Side-chain variants of a minibinder against Cas2

The target is CRISPR-associated endoribonuclease Cas2: MDLNGYRIMWLFVFFDLPTETKKDRRNASQFRGNLLKDGFSMMQFSVYIRHCASSESADVHEKRIHQLLPPMGKVSILRITDKQFGNIMNFWGKAEVPKAPQPTQLELF

The starting minibinder is: MKEKEEPIEIKDKKVSIEILDDEDVSFSKSPNGLSVKFRHKGESFALRAIKEGNGRYSVYLYRIKQ

Here is the predicted structure of the unmutated complex.
């Protein structure tokens, strides 16, 4: 792992934010706007991505996400390498996302 | 054998995961959502952003067995 500090990284930001009230929707819109200002791009609603030139850059932007968190909701961040991101582009647009797990088929083990 | 998925409650307001170079990650995308399968600390997971009937995306985390 001798190149982690200088490796090109991608940040994927998944967020699950409330939208029931006008204030909730405004907070979600502000969060999305703040991500765009910080150089993220929308992959789809609730999933944003950013290219980071290094692991150190990824740390900075992840810290900024923490500072920009909305009052309610949850944010999950994946950090992957540029090589792993390149593999995704080979399948983009052709793959199907499984539907939400059906309630009767999601069992605790 | 079919994979078994166990839902995991995301308790923290922010969760951050770095996927190591030598671990596979795979993505599946459609108009309904995005699913990312990955390995972390020796276990397999799926993180999914799924479009709900009202147009909102919800985010779910699963542990994958086998």
């Amino acid at each position: 792992m001798d190149l982690n500090g200088y490796r090109i990284m991608w940040l994927f930001v998944f967020f699950d934010l409330p939208t029931e009230t006008k204030k909730d929707r405004r907070n979600a819109s502000q969060f999305r706007g703040n991500l765009l200002k910080d150089g993220f791009s929308m992959m789809q609603f609730s999933v944003y991505i950013r290219h980071c030139a290094s692991s150190e850059s990824a740390d900075v932007h992840e810290k900024r996400i923490h500072q920009l968190l909305p009052p309610m909701g949850k944010v999950s961040i994946l950090r992957i390498t540029d090589k792993q991101f390149g593999n995704i582009m080979n399948f983009w647009g052709k793959a199907e996302v499984p539907k939400a797990p059906q309630p009767t088929q999601l069992e605790l083990f | 054998m079919k994979e078994k998925e166990e839902p995991i409650e995301i308790k923290d307001k922010k969760v951050s995961i770095e996927i190591l170079d030598d671990e596979d990650v795979s993505f599946s995308k459609s108009p309904n959502g995005l699913s990312v399968k990955f390995r972390h600390k020796g276990e397999s997971f799926a993180l999914r952003a799924i479009k709900e009937g009202n147009g909102r995306y919800s985010v779910y985390l699963y542990r994958i067995k086998q």

All structures and changes in binding described here are computed predictions, and none has been checked by experiment.

The first trial makes I17→D/S30→L in the starting design, the initial parent. Binder I17 forms backbone hydrogen bonds with target I77 and R79 and rests against L78, while binder S30 has no lasting target contact. Is this variant predicted to be a poorer binder than the parent?

Yes, a far poorer one, with no reliable placement on the target. Aspartate probably puts a charge against nonpolar L78 just where the two proteins pair strands, although S30→L may share the blame.

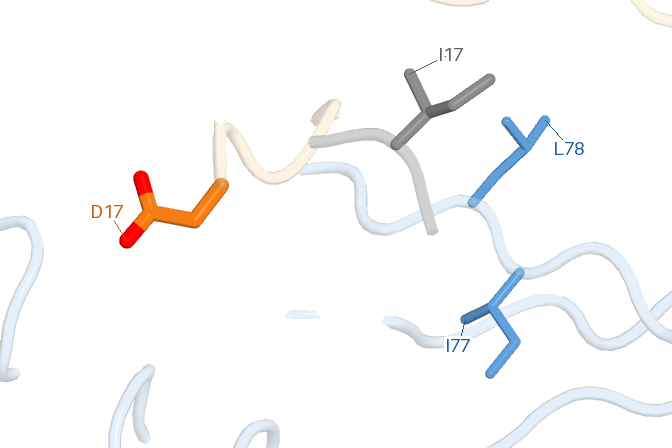
I17→D overlaid on the parent's pose near target I77 and L78, with the old side chain gray, the new one orange and target residues blue. These views use one predicted model apiece and draw its polar contacts as dashes; the text goes by what most predictions agree on, which may be fewer bonds.

Binder K29, on the third strand, lies against W92 in a target helix. Up, down or flat: how does K29→E affect predicted binding?

Sharply down, and the parent stays. The variant has no dependable bound structure. Lysine can lay its long hydrocarbon stem and positive tip over a tryptophan ring, which the shorter, negative glutamate probably cannot imitate.

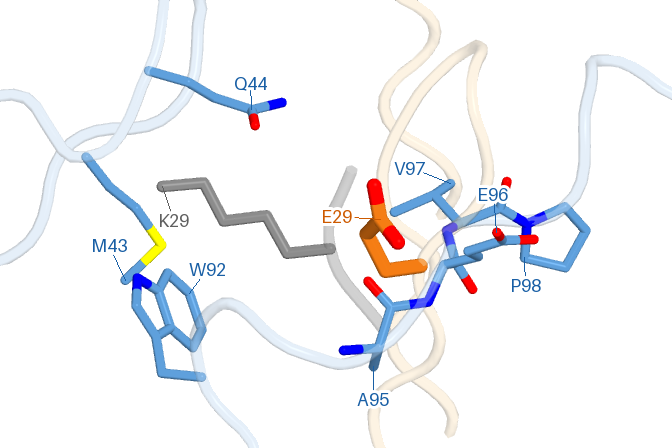
K29→E overlaid on the parent's pose, with target residues including M43, Q44 and W92.

The next trial is I19→V/L47→I. Binder I19 pairs its backbone with target R79 and touches I80, while binder L47 meets target F14, S76 and L78. Can this variant be expected to out-bind the parent?

No, it falls far short, and no convincing complex emerges. Both mutations keep the side chain nonpolar, but valine is shorter and isoleucine branches closer to the backbone than leucine. Shape may therefore matter against these target strands, though the two effects cannot be separated.

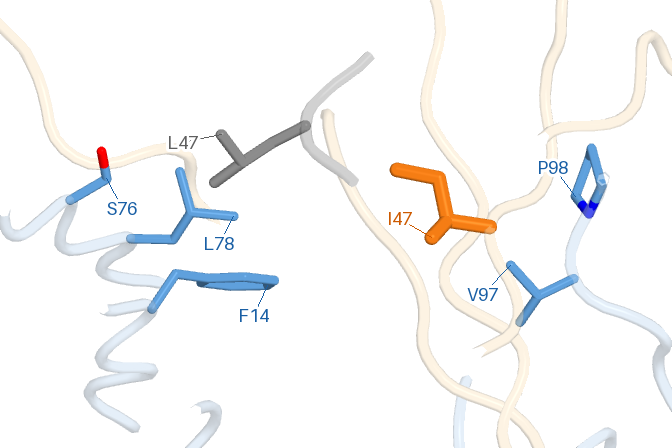
L47→I overlaid on the parent's pose, with target residues including F14, S76 and L78.

I17→E/Y57→N changes the binder isoleucine beside target L78 and a sixth-strand tyrosine that leans on target loop residues F45 and S46. What happens to predicted binding when the binder carries both mutations?

It deteriorates greatly, and the binder's position becomes uncertain. Both variants with an acid at position 17 fare badly, consistent with a need for nonpolar contact there. Neither isolates that mutation, however, and losing the ring beside target F45 could also be costly.

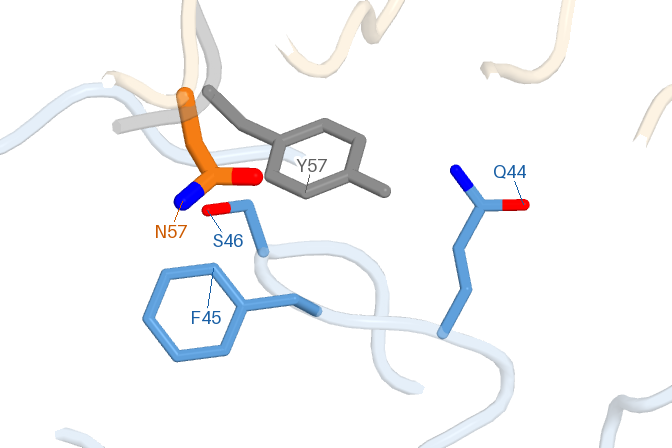
Y57→N beside target Q44, F45 and S46.

Binder L34, on the fourth strand, sits among target F14, M43, Q44, V47 and W92. For L34→R, what is the direction of any predicted change in binding?

Steeply downward, so leucine stays. No trustworthy arrangement of the two chains is found. This pocket is mostly hydrophobic, and arginine would probably have to bury a bulky, charged group with no acid to balance it.

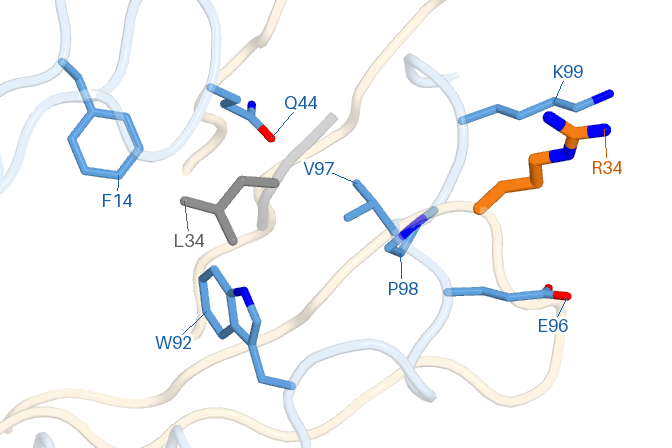
L34→R overlaid on the parent's pose, with target residues including F14, Q44 and W92.

K11→R/I19→Y alters two binder loop residues. K11 only grazes target K74, whereas I19 contacts target I80 at the end of the paired strand. Is this variant expected to bind more poorly than the parent?

Yes, much more poorly, and its contacts cannot be assigned. Tyrosine may be too large for the space by I80, disturbing the neighboring backbone pairing. The lysine-to-arginine change looks milder, but it is not tested alone.

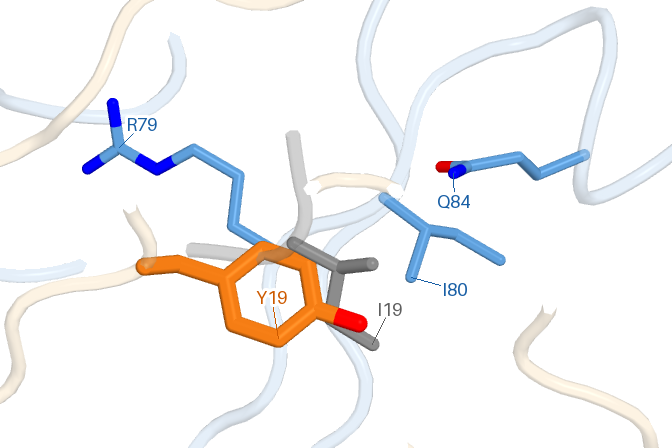
I19→Y overlaid on the parent's pose near target R79, I80 and Q84.

Y62→F removes a hydroxyl from a residue on the binder's sixth strand that makes no consistent contact with the target. Does predicted binding go up, go down or stay flat?

Down, by a large margin, with no well-defined complex. The interface contacts do not explain this result. The hydroxyl might support the binder's own fold, but that is conjecture.

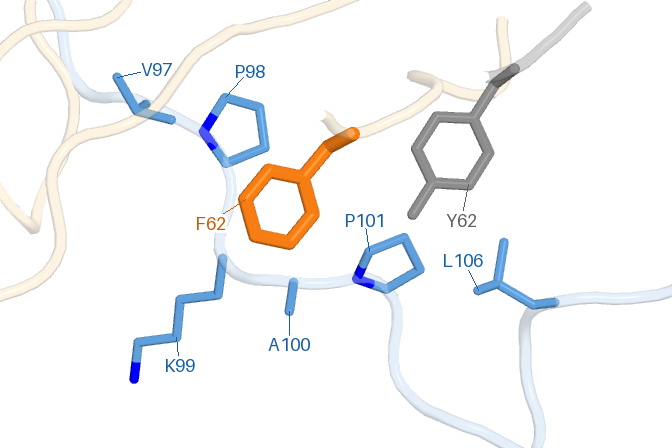
Y62→F overlaid on the parent's pose, with target V97 through P101 and L106.

L47→F puts an aromatic ring on the binder's fifth strand, where leucine meets target F14, S76 and L78. Can this variant out-bind the parent in the predictions?

No, it falls well short and lacks a reliable binding geometry, so the starting design remains the parent. Here the loss belongs to position 47 alone. Together with the earlier isoleucine variant, it suggests a space that fits leucine and tolerates little change in bulk or branching.

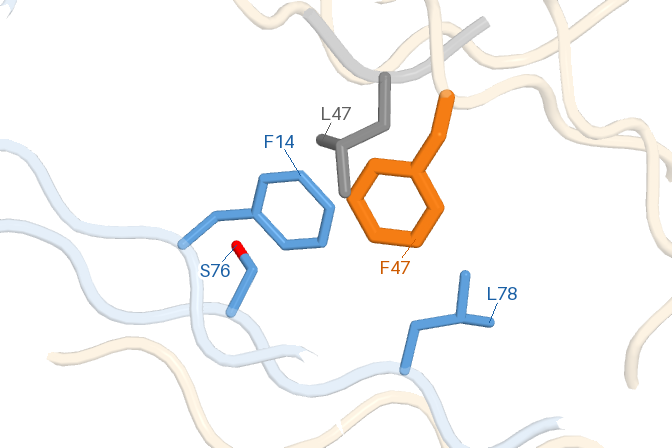
L47→F beside target F14, S76 and L78.

Binder V15, on the second strand, forms backbone hydrogen bonds with target V75 and I77. What happens to binding when the binder carries V15→L?

It is predicted to improve, and this variant becomes the parent. L15 keeps the backbone pairing and adds side-chain contact with target S76, while binder K14 gains a hydrogen bond to the backbone of target E62. Leucine's extra reach probably fills space that valine leaves open.

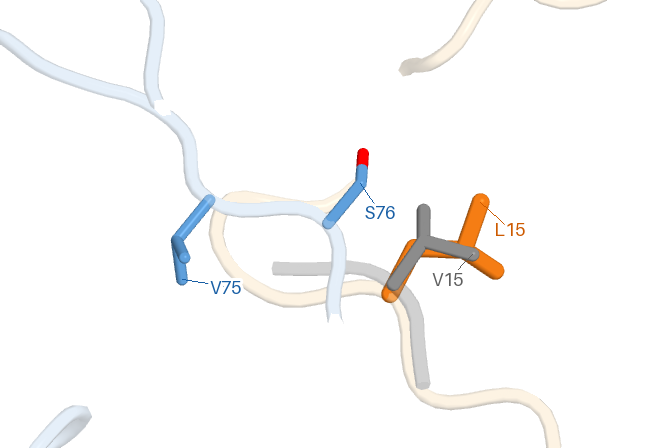
V15→L beside target V75 and S76.

In this parent, binder R56 on the sixth strand forms a salt bridge with target D16 and a hydrogen bond to the backbone of target L17. In which direction, if any, does R56→W move predicted binding?

Strongly downward, and the mutation is dropped. The variant cannot be placed with any assurance. Tryptophan is large but has neither arginine's charge nor its flexible reach, so it probably cannot serve these polar partners.

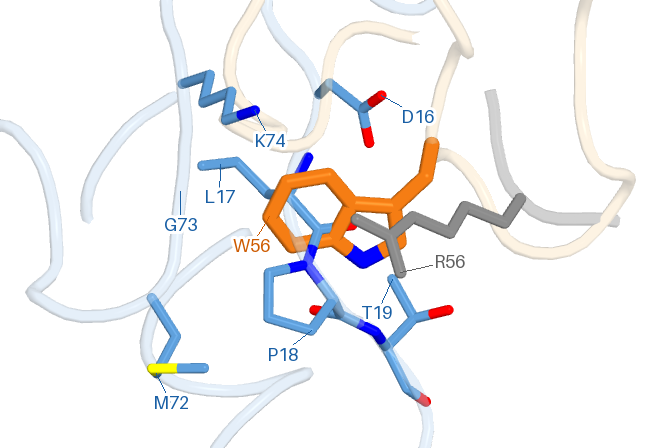
R56→W overlaid on the parent's pose, with target residues including D16, L17 and P18.

Binder V36, on the fourth strand, touches target F14 and L78. Is the V36→A variant a poorer predicted binder than the parent?

Yes, far poorer, with no clear bound arrangement. Trimming valine to alanine probably leaves a gap over these two hydrophobic residues. Alanine also favors strands less than valine does, so the binder's sheet may suffer too.

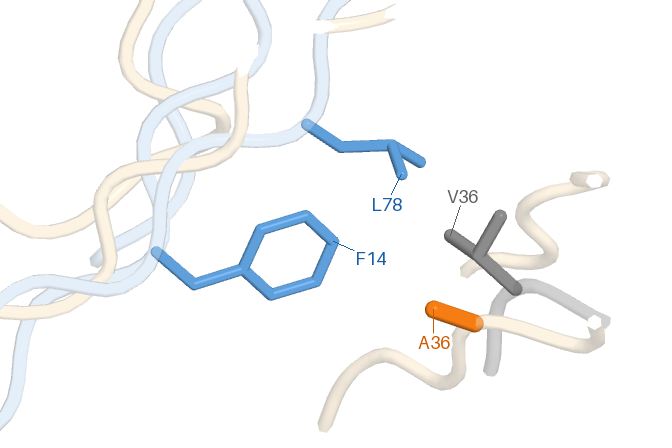
V36→A overlaid on the parent's pose near target F14 and L78.

The next trial is K13→D/S58→K. Binder K13 lies along target L69 and P71, hydrogen-bonds to the backbone of P70 and P71, and pairs its own backbone with V75. Binder S58 just brushes target D16. Up, down or flat: where does predicted binding go?

Far down, and the interface is left undefined. Aspartate cannot donate hydrogen bonds to the target loop's carbonyls as lysine can, which is a plausible cause. Lysine near target D16 might seem attractive, but its own effect is unknown.

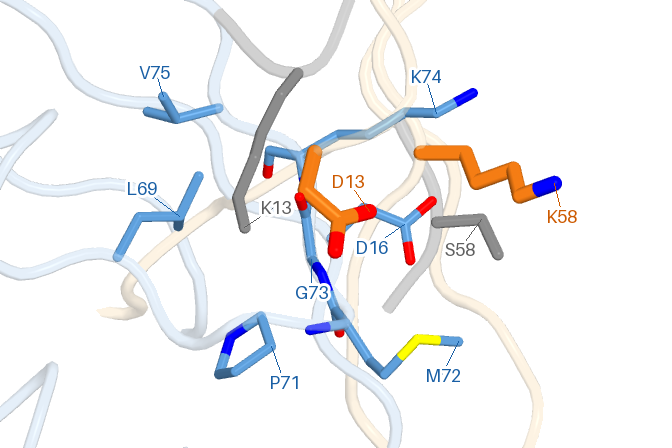
K13→D/S58→K overlaid on the parent's pose, with target residues including D16, L69, P71 and V75.

R56→D reverses the charge of the binder residue that engages target D16 and the backbone of L17. Can this variant be expected to out-bind the parent?

No, it falls far behind and yields no credible complex. Aspartate would probably repel D16. Since neutral tryptophan also does badly here, the simplest shared explanation is the loss of arginine's salt bridge and hydrogen bond.

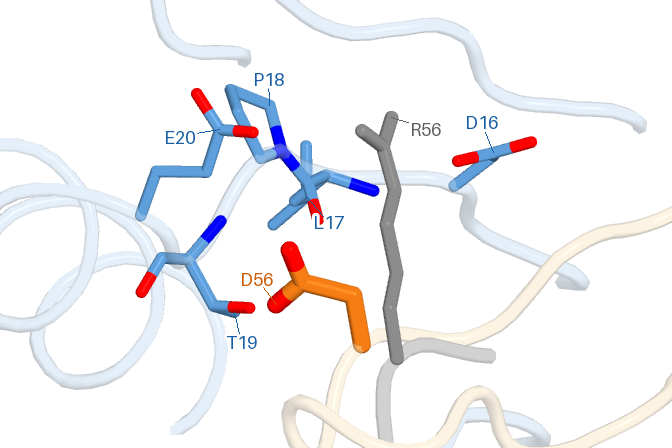
R56→D overlaid on the parent's pose, with target D16 through E20.

Binder L15 pairs its backbone with target V75 and I77 and rests its side chain on S76. What happens to predicted binding with L15→H?

It deteriorates greatly, and the parent keeps leucine. H15 still makes the backbone hydrogen bonds in the model, but the contact with S76 disappears. The polar ring may give up water without gaining a snug fit in return. Strand pairing alone does not appear to decide how well a residue does here.

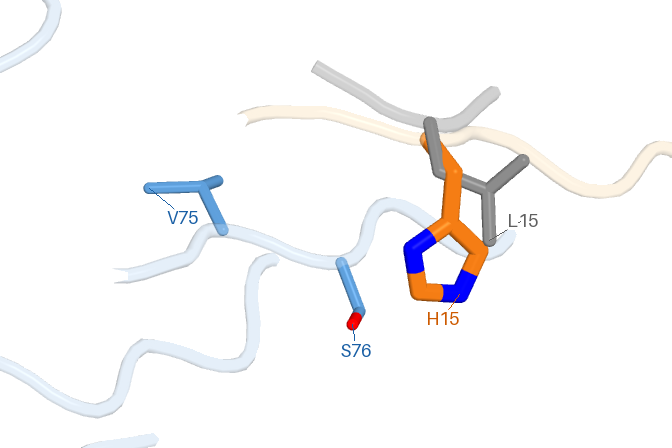
L15→H beside target V75 and S76.

Binder K14, on the second strand, lies against target E62, H66 and I77 and hydrogen-bonds to the backbone of E62. For K14→F, what is the direction of any predicted change?

Upward: modelled binding improves, and the mutation joins V15→L in the parent. The ring contacts target I65, H66, L69 and I77. Binder K13 gains a hydrogen bond to the backbone of target G73, while binder L47 loses touch with target S76. The groove between the target's helix and strand is largely nonpolar, so filling it probably outweighs the lysine's lost hydrogen bond.

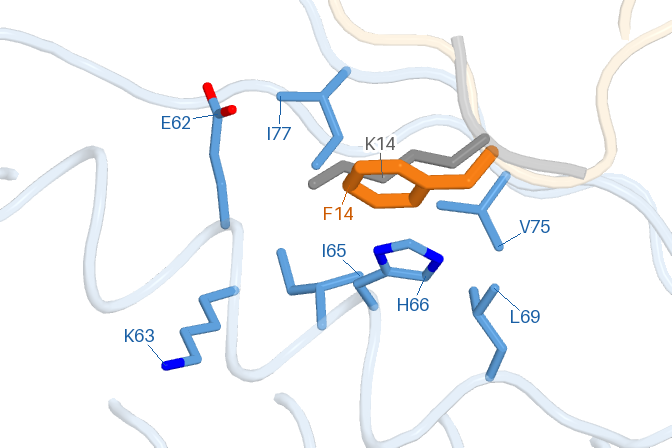
K14→F among target residues including E62, I65, H66, L69 and I77.

L15→W/F27→L enlarges the binder residue on target S76 and shrinks a third-strand residue that meets target M43, I88 and W92. Is this variant predicted to be a poorer binder than the parent?

No, a better one, and both mutations are carried forward. W15 keeps the backbone pairing and the contact with S76, and adds a hydrogen bond to that serine. L27 retains the phenylalanine's partners. Elsewhere, binder F14 reaches target V75, and binder E18 gains contact with target M9 and a salt bridge with R79. Tryptophan may offer both the reach and the polar bond that histidine fails to deliver, but neither mutation can be credited alone.

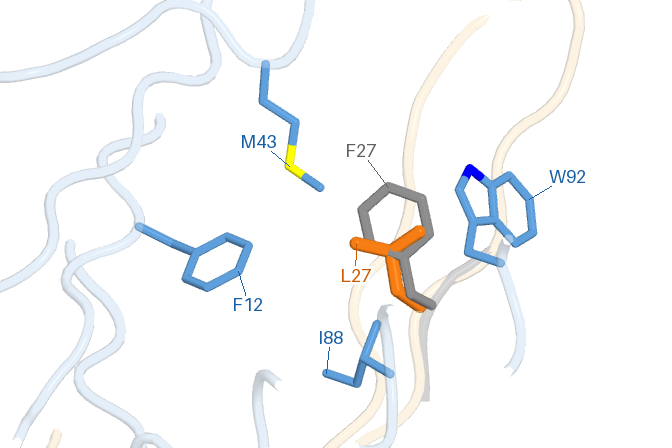
F27→L among target F12, M43, I88 and W92.

Binder D21, in a loop, touches target R7 and T81 and hydrogen-bonds to T81. Does D21→Y send predicted binding up or down, or leave it flat?

Far down, with no dependable placement, so aspartate stays. A small acid probably suits this spot between a positive arginine and a threonine hydroxyl, whereas tyrosine removes the charge and may crowd the loop.

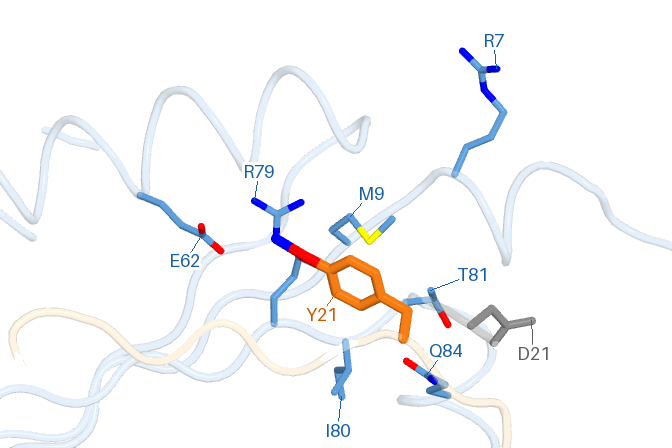
D21→Y overlaid on the parent's pose, with target residues including R7, R79, T81 and Q84.

The best design of the series carries K14→F/V15→W/F27→L and is predicted to bind far better than the start. Its sequence is: MKEKEEPIEIKDKFWSIEILDDEDVSLSKSPNGLSVKFRHKGESFALRAIKEGNGRYSVYLYRIKQ

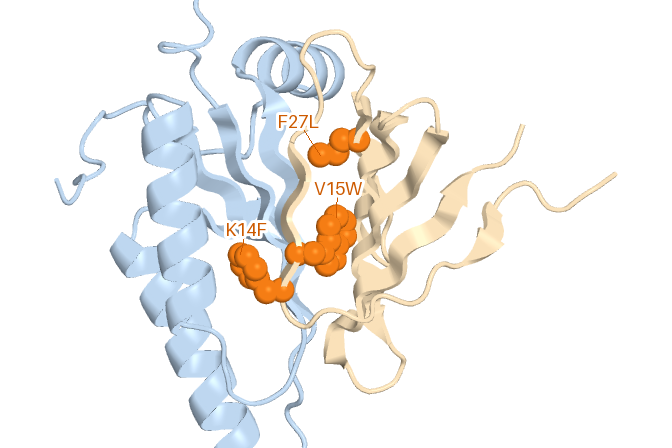
The whole final complex, with the target pale blue, the binder pale orange and the side chains from K14→F/V15→W/F27→L as orange spheres.

The predictions favor a binder that pairs its backbone, at positions 13, 15, 17 and 19, with the Cas2 strand running from V75 to R79. Along that edge they favor phenylalanine at 14 for the groove by target I65 and L69, and a side chain at 15 that fits against target S76: leucine, or tryptophan as tested with leucine at 27. Isoleucine remains the best-supported choice at 17 and 19, as does lysine at 13, though that evidence comes from paired mutations.

Across the binder's sheet, they favor closely fitted aliphatic residues, L34, V36 and L47, over the hydrophobic patch around target F14 and L78, with binder L27 and K29 against target W92 and binder Y57 by target F45. Around the rim, they favor arginine at 56 facing target D16 and aspartate at 21 facing target R7 and T81.

They disfavor charge in the hydrophobic contacts, acids at 29 or 56, alanine at 36, histidine at 15, and the aromatic replacements tried at 21, 47 and 56. They also favor keeping tyrosine at binder position 62, although no interface contact accounts for that preference.